Shaping a minibinder against a Clostridium transcriptional regulator

The surface this binder covered on its target, a putative transcriptional regulator from an unclassified Clostridium, ran across two helical stretches and onto neighboring strands and a loop. It mixed greasy side chains with polar ones, including several lysines. Every structure here was modeled, and every effect on binding is a prediction drawn from those models rather than a measurement.

The target sequence: MILREEFTCPLELAHDMIKGKWKPIILWRLRLGRTSLAKLEKDIKGITQKMLIQHINELMEYGLVDKVKYEGYPLKVEYFLTPEKGTKMIECLEILQEIGMSYMVEKGQKESIREMWFKL

The starting binder, 72 residues long: MSDEENTAISSATIEEFRAIVAEMEAAGEGEEEIDEVRDAILYVMSLQQQGKYEEARRTALGRLAYVRKKRQ

Predicted starting complex, target first:
Amino acid sequence: MILREEFTCPLELAHDMIKGKWKPIILWRLRLGRTSLAKLEKDIKGITQKMLIQHINELMEYGLVDKVKYEGYPLKVEYFLTPEKGTKMIECLEILQEIGMSYMVEKGQKESIREMWFKL
Amino acid sequence: MSDEENTAISSATIEEFRAIVAEMEAAGEGEEEIDEVRDAILYVMSLQQQGKYEEARRTALGRLAYVRKKRQ
Repeated sequence: MILREEFTCPLELAHDMIKGKWKPIILWRLRLGRTSLAKLEKDIKGITQKMLIQHINELMEYGLVDKVKYEGYPLKVEYFLTPEKGTKMIECLEILQEIGMSYMVEKGQKESIREMWFKL
Repeated sequence: MSDEENTAISSATIEEFRAIVAEMEAAGEGEEEIDEVRDAILYVMSLQQQGKYEEARRTALGRLAYVRKKRQ
């Protein structure tokens, strides 16, 4: 279980679920559909194998991501957003992204936003 | 359960997978086939971080046997 010893409201826990650079990016990529770890590593530039493994396992422990292992050969394991918590978290991230984009437009960085947004 | 079943697989086993990937890349093998080996590495590492050592070991040894036989 990944809980702090102390927190003052559930928002602190929800923030911990997506805190840092990589967890929101992993979740955002999974909105496109289930995929494998090798594909995630390729799609998310700059992520290391250690970081991917750590964060995907944390996201599964939080109940935002789950996996399915297919029978047969070759070995096939796919990761996906859970139907309730994972999907709800993507809705939250969409709103957070809109706020971030609005701020960047106000600061004259519209071109950077379009490049980031279309790459994921 | 035995001590062997309750321990992480060696770093040497993981490095063996990486060496196979490197060989496949150097030989120009298809990206899909290489990704199958990469996925095995990553899945085994994920299992070990979760403490699922027996499943990780069985997955790794089974996959290595398969890959080595196929590449002879």

The binder had three helices, and the second made most of the initial contacts, lying across target residues L37, A38, K42, I53, N57 and V77. Each round changed the baseline, meaning the best design so far, and was compared with it.

Round 1. Q to D at position 49 shortened a binder side chain in helix 2 that had rested on target I53 and Q54 and hydrogen-bonded to the Q54 backbone. The variant came out ahead in the prediction and became the baseline. D49 kept I53 and bonded to target N57, while binder Q50 lost its own bond to that residue. A short carboxylate may be the better partner for the asparagine's amide.

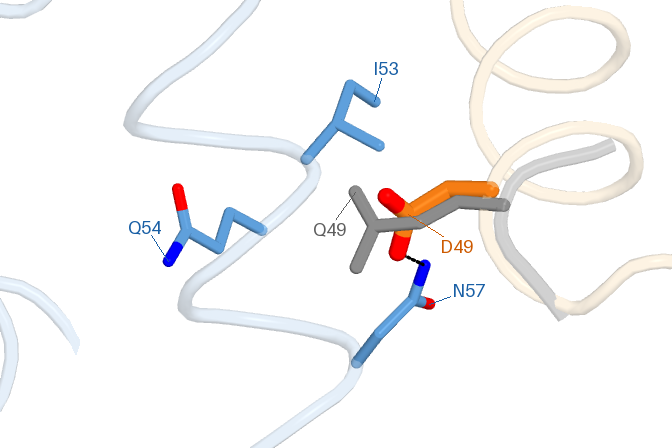
Q to D at position 49 near target I53, Q54 and N57, with the old side chain gray, the new one orange and target residues blue. These views use one predicted model apiece and draw its polar contacts as dashes; the description keeps to bonds found in a majority of the models.

Round 2. In helix 1, S to D at position 11 replaced a serine with no lasting target contact. Predicted binding was essentially unchanged, and the baseline stayed. The aspartate found no partner either, which probably explains why its charge mattered little.

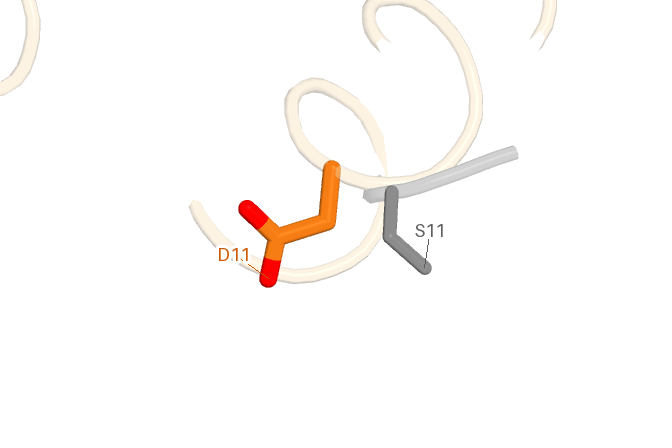
S to D at position 11, with no target residue close enough to draw.

Round 3. D to Y at position 35 swapped out an aspartate that sat against target A38 and formed a salt bridge with K42. This was predicted to impair binding severely, and it was dropped. The model could not place the variant reliably. Trading a charge pair for a bulky neutral ring is a plausible cause.

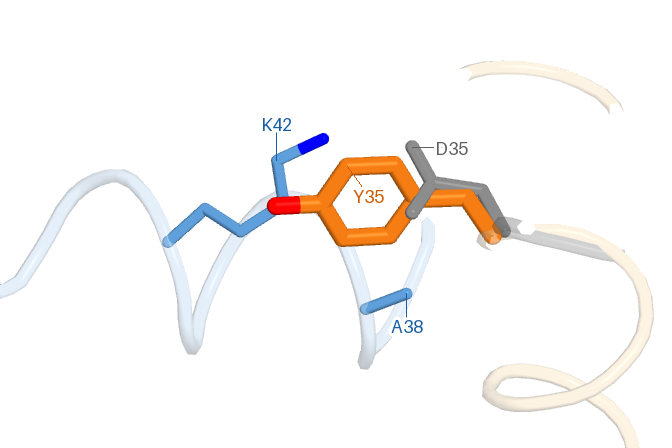
D to Y at position 35, overlaid on the earlier pose beside target A38 and K42.

Round 4. Next came E to L at position 36, where the glutamate leaned on target P74. The variant fell far behind in the prediction and was discarded. Leucine still touched P74, so the contacts did not explain the loss.

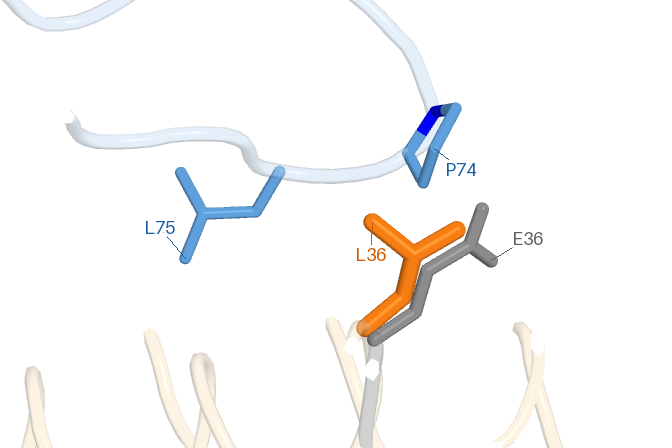
E to L at position 36, beside target P74 and L75.

Round 5. Y to I at position 66 altered a helix 3 residue that lay against target Y73 and P74. Predicted binding held about level, so the baseline stood. Isoleucine kept only Y73, while binder K70 gained a hydrogen bond to that tyrosine, perhaps offsetting the lost contact.

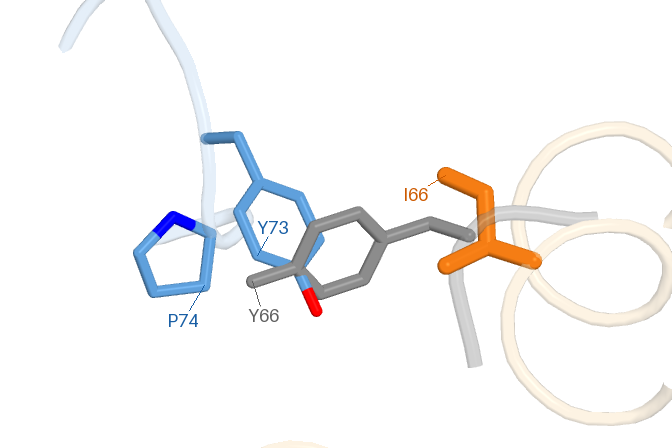
Y to I at position 66, beside target Y73 and P74.

Round 6. D to E at position 39 came with D to Q at position 49. Binder D39 had touched target A38 and hydrogen-bonded to S36 and the backbone of L37 and A38, while D49 had met I53 and N57. The pair was expected to reduce affinity sharply and was rejected. No dependable pose emerged. Restoring Q49 made this the starting design with only E39 added, which cast suspicion on the glutamate. Aspartate seemed to cap the exposed backbone NH groups at the start of a target helix, and a longer side chain might overshoot them.

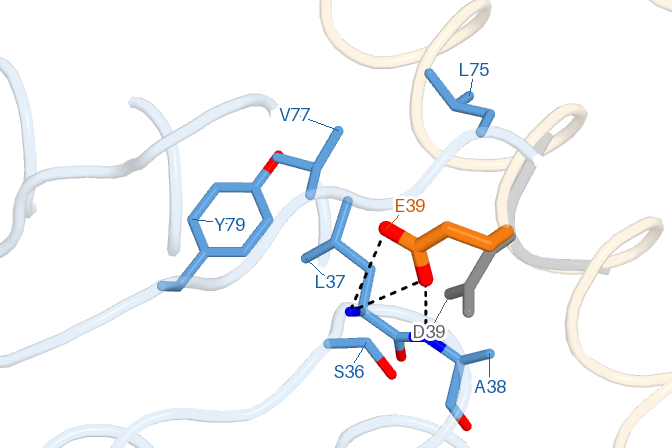
D to E at position 39, with target S36, L37, A38, L75, V77 and Y79.

Round 7. L to Q at position 47 and E to Q at position 55 changed residues that only grazed target K67 and K69, respectively. Predicted binding was greatly reduced, and neither was kept. The complex had no trustworthy pose, and such faint original contacts did not account for that.

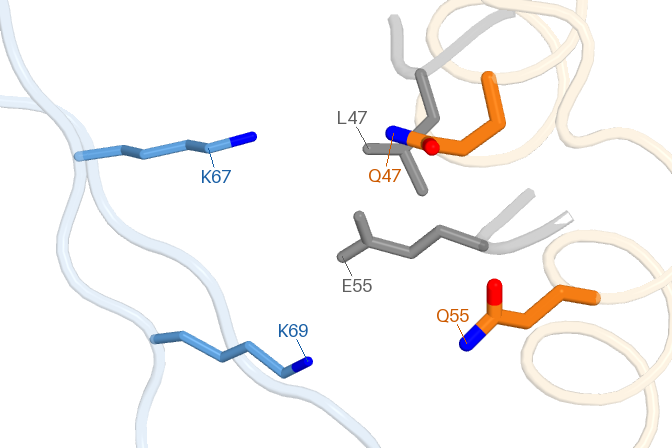
L to Q at position 47 and E to Q at position 55, near target K67 and K69.

Round 8. Helix 3 received R to H at position 63 and K to A at position 70. The arginine had just brushed target P74 and L75, and the lysine had no consistent contact. Together the changes were predicted to improve binding, and both entered the baseline. H63 settled against P74 and L75 and bonded to the L75 backbone, binder T59 also reached L75, and A70 stayed clear. A compact ring may suit this loop, as might less positive charge near a lysine-bearing surface, but neither change was tested alone.

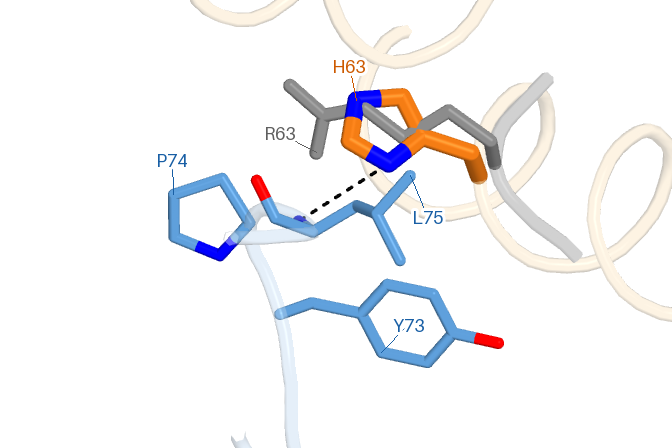
R to H at position 63, beside target Y73, P74 and L75.

Round 9. D to Y at position 35 returned, now with G to E at position 62. The aspartate had engaged target A38 and K42, and the glycine had hardly reached Y73. This variant came out behind in the prediction and was set aside. Y35 lay against A38 and K42 and hydrogen-bonded to the lysine, while E62 touched and bonded to Y73. However, the salt bridges from binder positions 31 and 35 to K42 were gone, as was binder L42's contact with I53. The new bonds apparently could not make up for them.

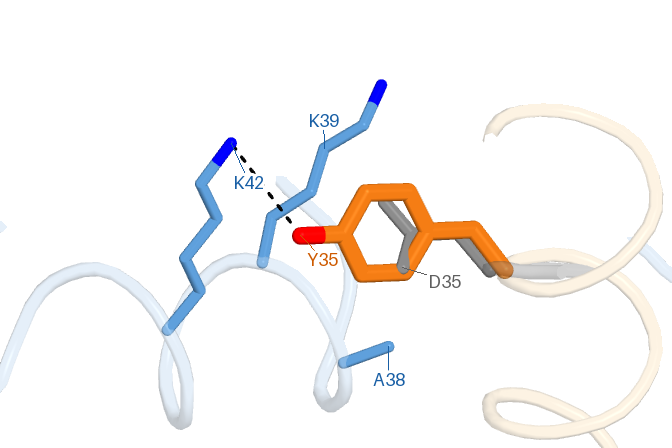
D to Y at position 35, beside target A38, K39 and K42.

Round 10. L to I at position 42 and Y to F at position 43 changed the middle of helix 2. The leucine had nestled among target L37, A38, Q49 and I53. The tyrosine had lain on K67, K69, L75 and V77, with a hydrogen bond to K67. The combination was predicted to destabilize the complex badly and went no further. Both replacements kept their neighbors, but phenylalanine lacked the hydroxyl for the K67 bond. That loss, isoleucine's different shape, or both could have been responsible.

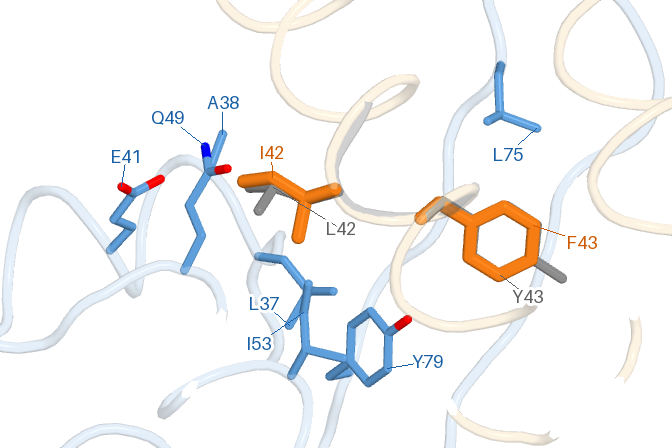
L to I at position 42 and Y to F at position 43, with target L37, A38, E41, Q49, I53, L75 and Y79.

Round 11. L to I at position 42, in the same nook, was paired with S to R at position 46, where the serine had hydrogen-bonded to target N57. The prediction put this design far behind, and the baseline remained. I42 kept its neighbors, and R46 bonded to N57 and reached I53, M60 and K67, bringing two positive charges together. Binder Y43, Q50 and T59 lost their packing against K67, N57 and L75, respectively. Crowding and repulsion were plausible, though the isoleucine could also have contributed.

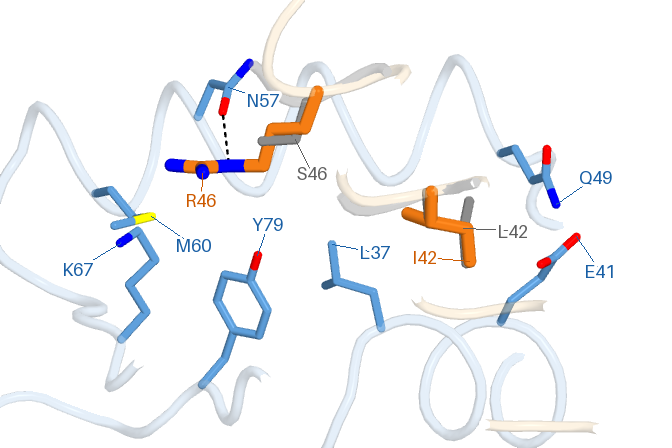
L to I at position 42 and S to R at position 46, with target L37, E41, Q49, N57, M60, K67 and Y79.

Round 12. D to L at position 39 replaced the residue bonded to target S36, L37 and A38, and Y to T at position 66 replaced the ring on Y73 and P74. Predicted binding dropped steeply, and the pair was abandoned. The binder's placement was uncertain. Leucine's side chain cannot accept hydrogen bonds, making it a likely culprit, although the threonine's share was unknown.

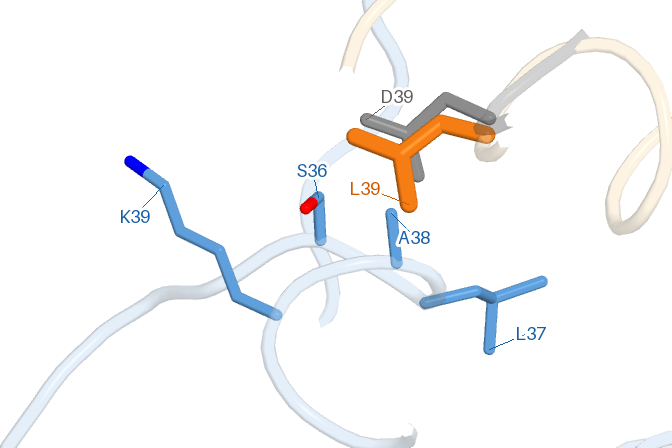
D to L at position 39, overlaid on the earlier pose near target S36, L37, A38 and K39.

Round 13. D to L at position 39 was combined with L to N at position 42, changing both the capping aspartate and the leucine beside target L37 and I53. This was expected to reduce affinity drastically, so neither change survived. No reliable pose was found. A greasy group at a polar site and a polar group at a greasy one probably made a poor match.

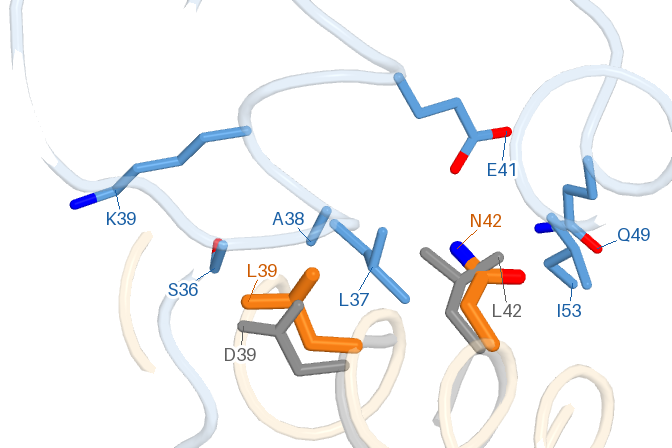
D to L at position 39 and L to N at position 42, overlaid on the earlier pose with target S36, L37, A38, K39, E41, Q49 and I53.

Round 14. E to Q at position 15 neutralized a helix 1 residue that had no regular target contact. The prediction barely moved, and the baseline was retained. Glutamine also stayed off the target, suggesting this charge played little part.

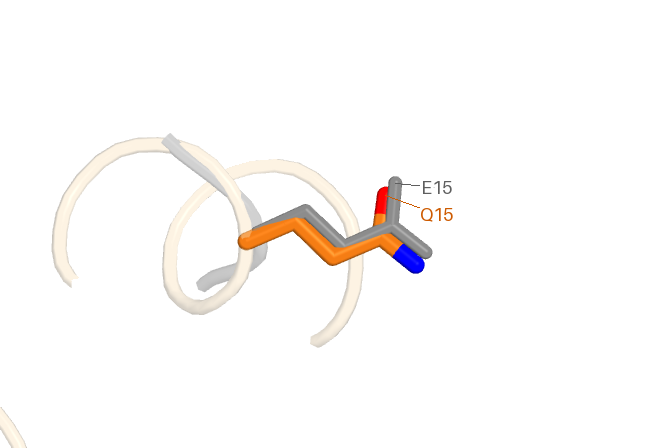
E to Q at position 15, with no target residue near enough to show.

Round 15. Y to R at position 43 removed the ring that bonded to target K67 and also covered K69, L75 and V77. The change was predicted to impair binding and was not adopted. Arginine held only V77. Binder M45 gained contact with target Q49, but binder D39 lost its bond to S36, T59 its contact with L75, and H63 its bond to the L75 backbone. A flexible cation was probably a poor substitute for a flat ring beside lysines.

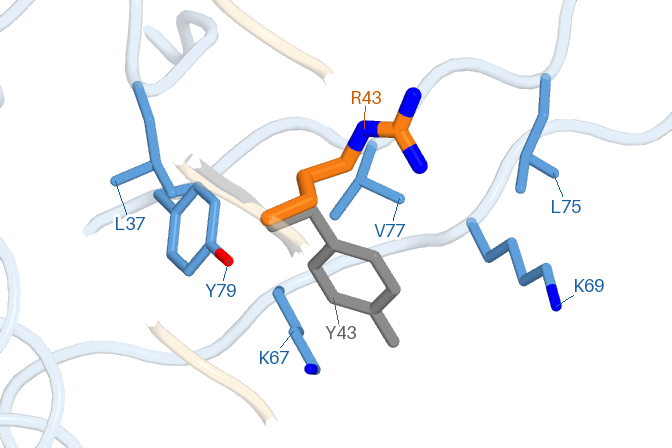
Y to R at position 43, with target L37, K67, K69, L75, V77 and Y79.

Round 16. F to L at position 17 changed a helix 1 residue with no persistent target contact. Predicted binding was improved, and this became the baseline. Leucine made no contact either, and binder H63 lost its bond to the target's L75 backbone. The contacts did not explain the gain, though a shift in the binder's internal packing might.

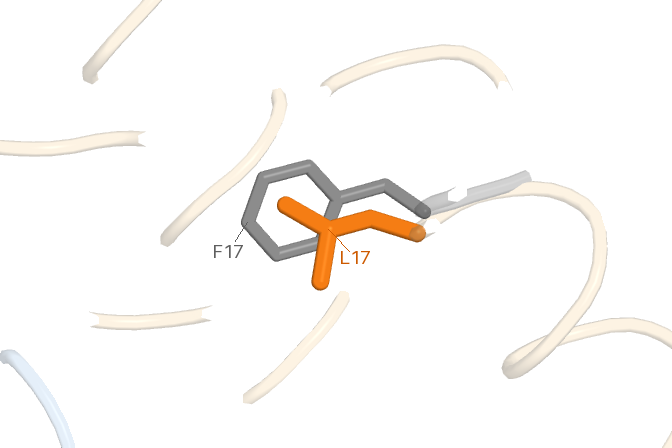
F to L at position 17, with no target residue within drawing range.

Round 17. D to N at position 39, the residue bonded to target S36, L37 and A38, accompanied G to E at position 62, which had scarcely touched Y73. Predicted binding was about the same, and neither was carried forward. N39 preserved the aspartate's contacts, while E62 rested on and bonded to Y73. Size and hydrogen bonding may therefore matter more than charge at position 39, though E62 could have masked a cost.

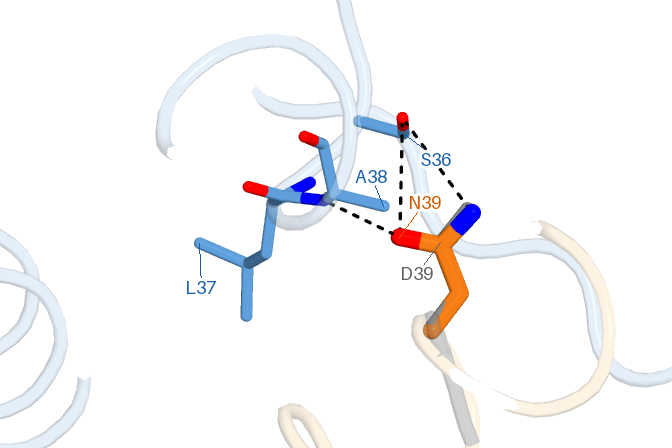
D to N at position 39, beside target S36, L37 and A38.

Round 18. L to I at position 42 was tried alone, replacing the leucine among target L37, A38, Q49 and I53. It was predicted to destabilize the complex, and leucine stayed. Isoleucine had the same neighbors, but binder D35 lost contact with A38 and binder S46 lost a hydrogen bond to N57. Branching nearer the backbone may have nudged the helix out of position. The steeper predicted losses in rounds 10 and 11 suggested that F43 and R46 added costs of their own.

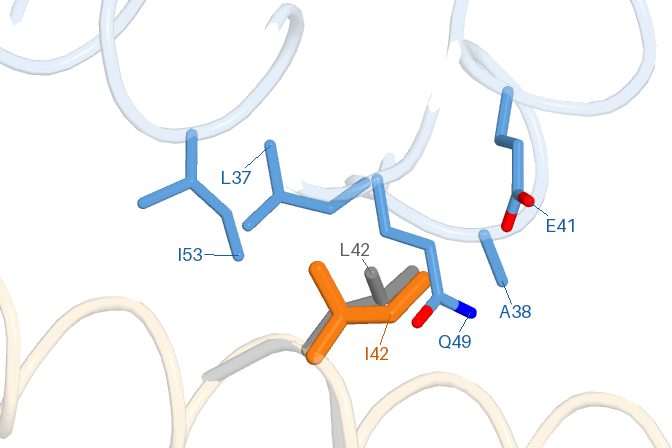
L to I at position 42, with target L37, A38, E41, Q49 and I53.

Round 19. N to H at position 6 joined E to Q at position 15, both helix 1 sites without stable target contacts. The variant came out roughly even in the prediction, leaving the baseline in place. Neither new residue engaged the target, which probably explains the tolerance.

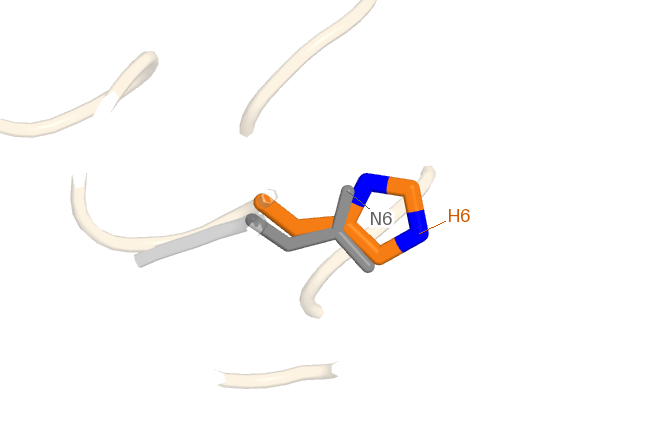
N to H at position 6, with no target residue close enough to appear.

The best design was the baseline from round 16, carrying F to L at position 17, Q to D at position 49, R to H at position 63 and K to A at position 70. It came out far ahead of the start in the prediction, with a confidently modeled interface.

Its sequence: MSDEENTAISSATIEELRAIVAEMEAAGEGEEEIDEVRDAILYVMSLQDQGKYEEARRTALGHLAYVRKARQ

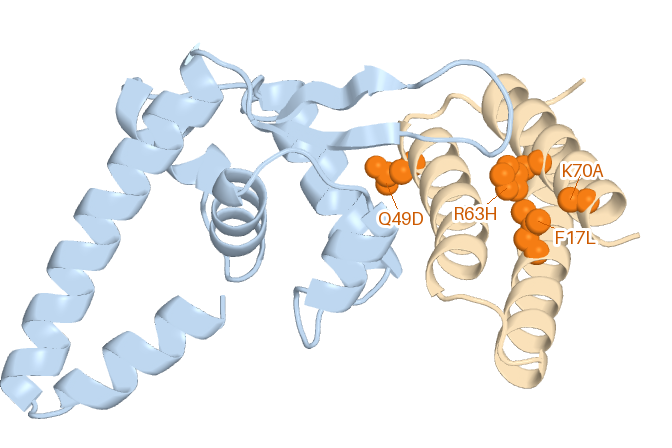
The final complex, with the target pale blue, the binder pale orange and side chains that differ from the start shown as orange spheres.

For this target, the predictions favored an interface carried by binder helix 2. Position 39 needed a short hydrogen-bond acceptor against target S36 and the L37 and A38 backbone, with aspartate retained and asparagine apparently tolerated. Position 42 preferred leucine beside target L37 and I53, and position 43 preferred tyrosine across K67, K69 and V77. The favored design also set acidic residues at positions 31 and 35 against target K42, glutamate at 36 against P74, and serine at 46 and aspartate at 49 against N57.

Away from that helix, the predictions favored histidine at position 63, on target P74 and L75, together with alanine at 70, and leucine at 17 for reasons the contacts did not reveal. They argued against tyrosine at 35, leucine at 36, a longer or greasy side chain at 39, isoleucine at 42, and the paired glutamines at 47 and 55. They also discouraged arginine near target K67, clearly at position 43 and probably at 46.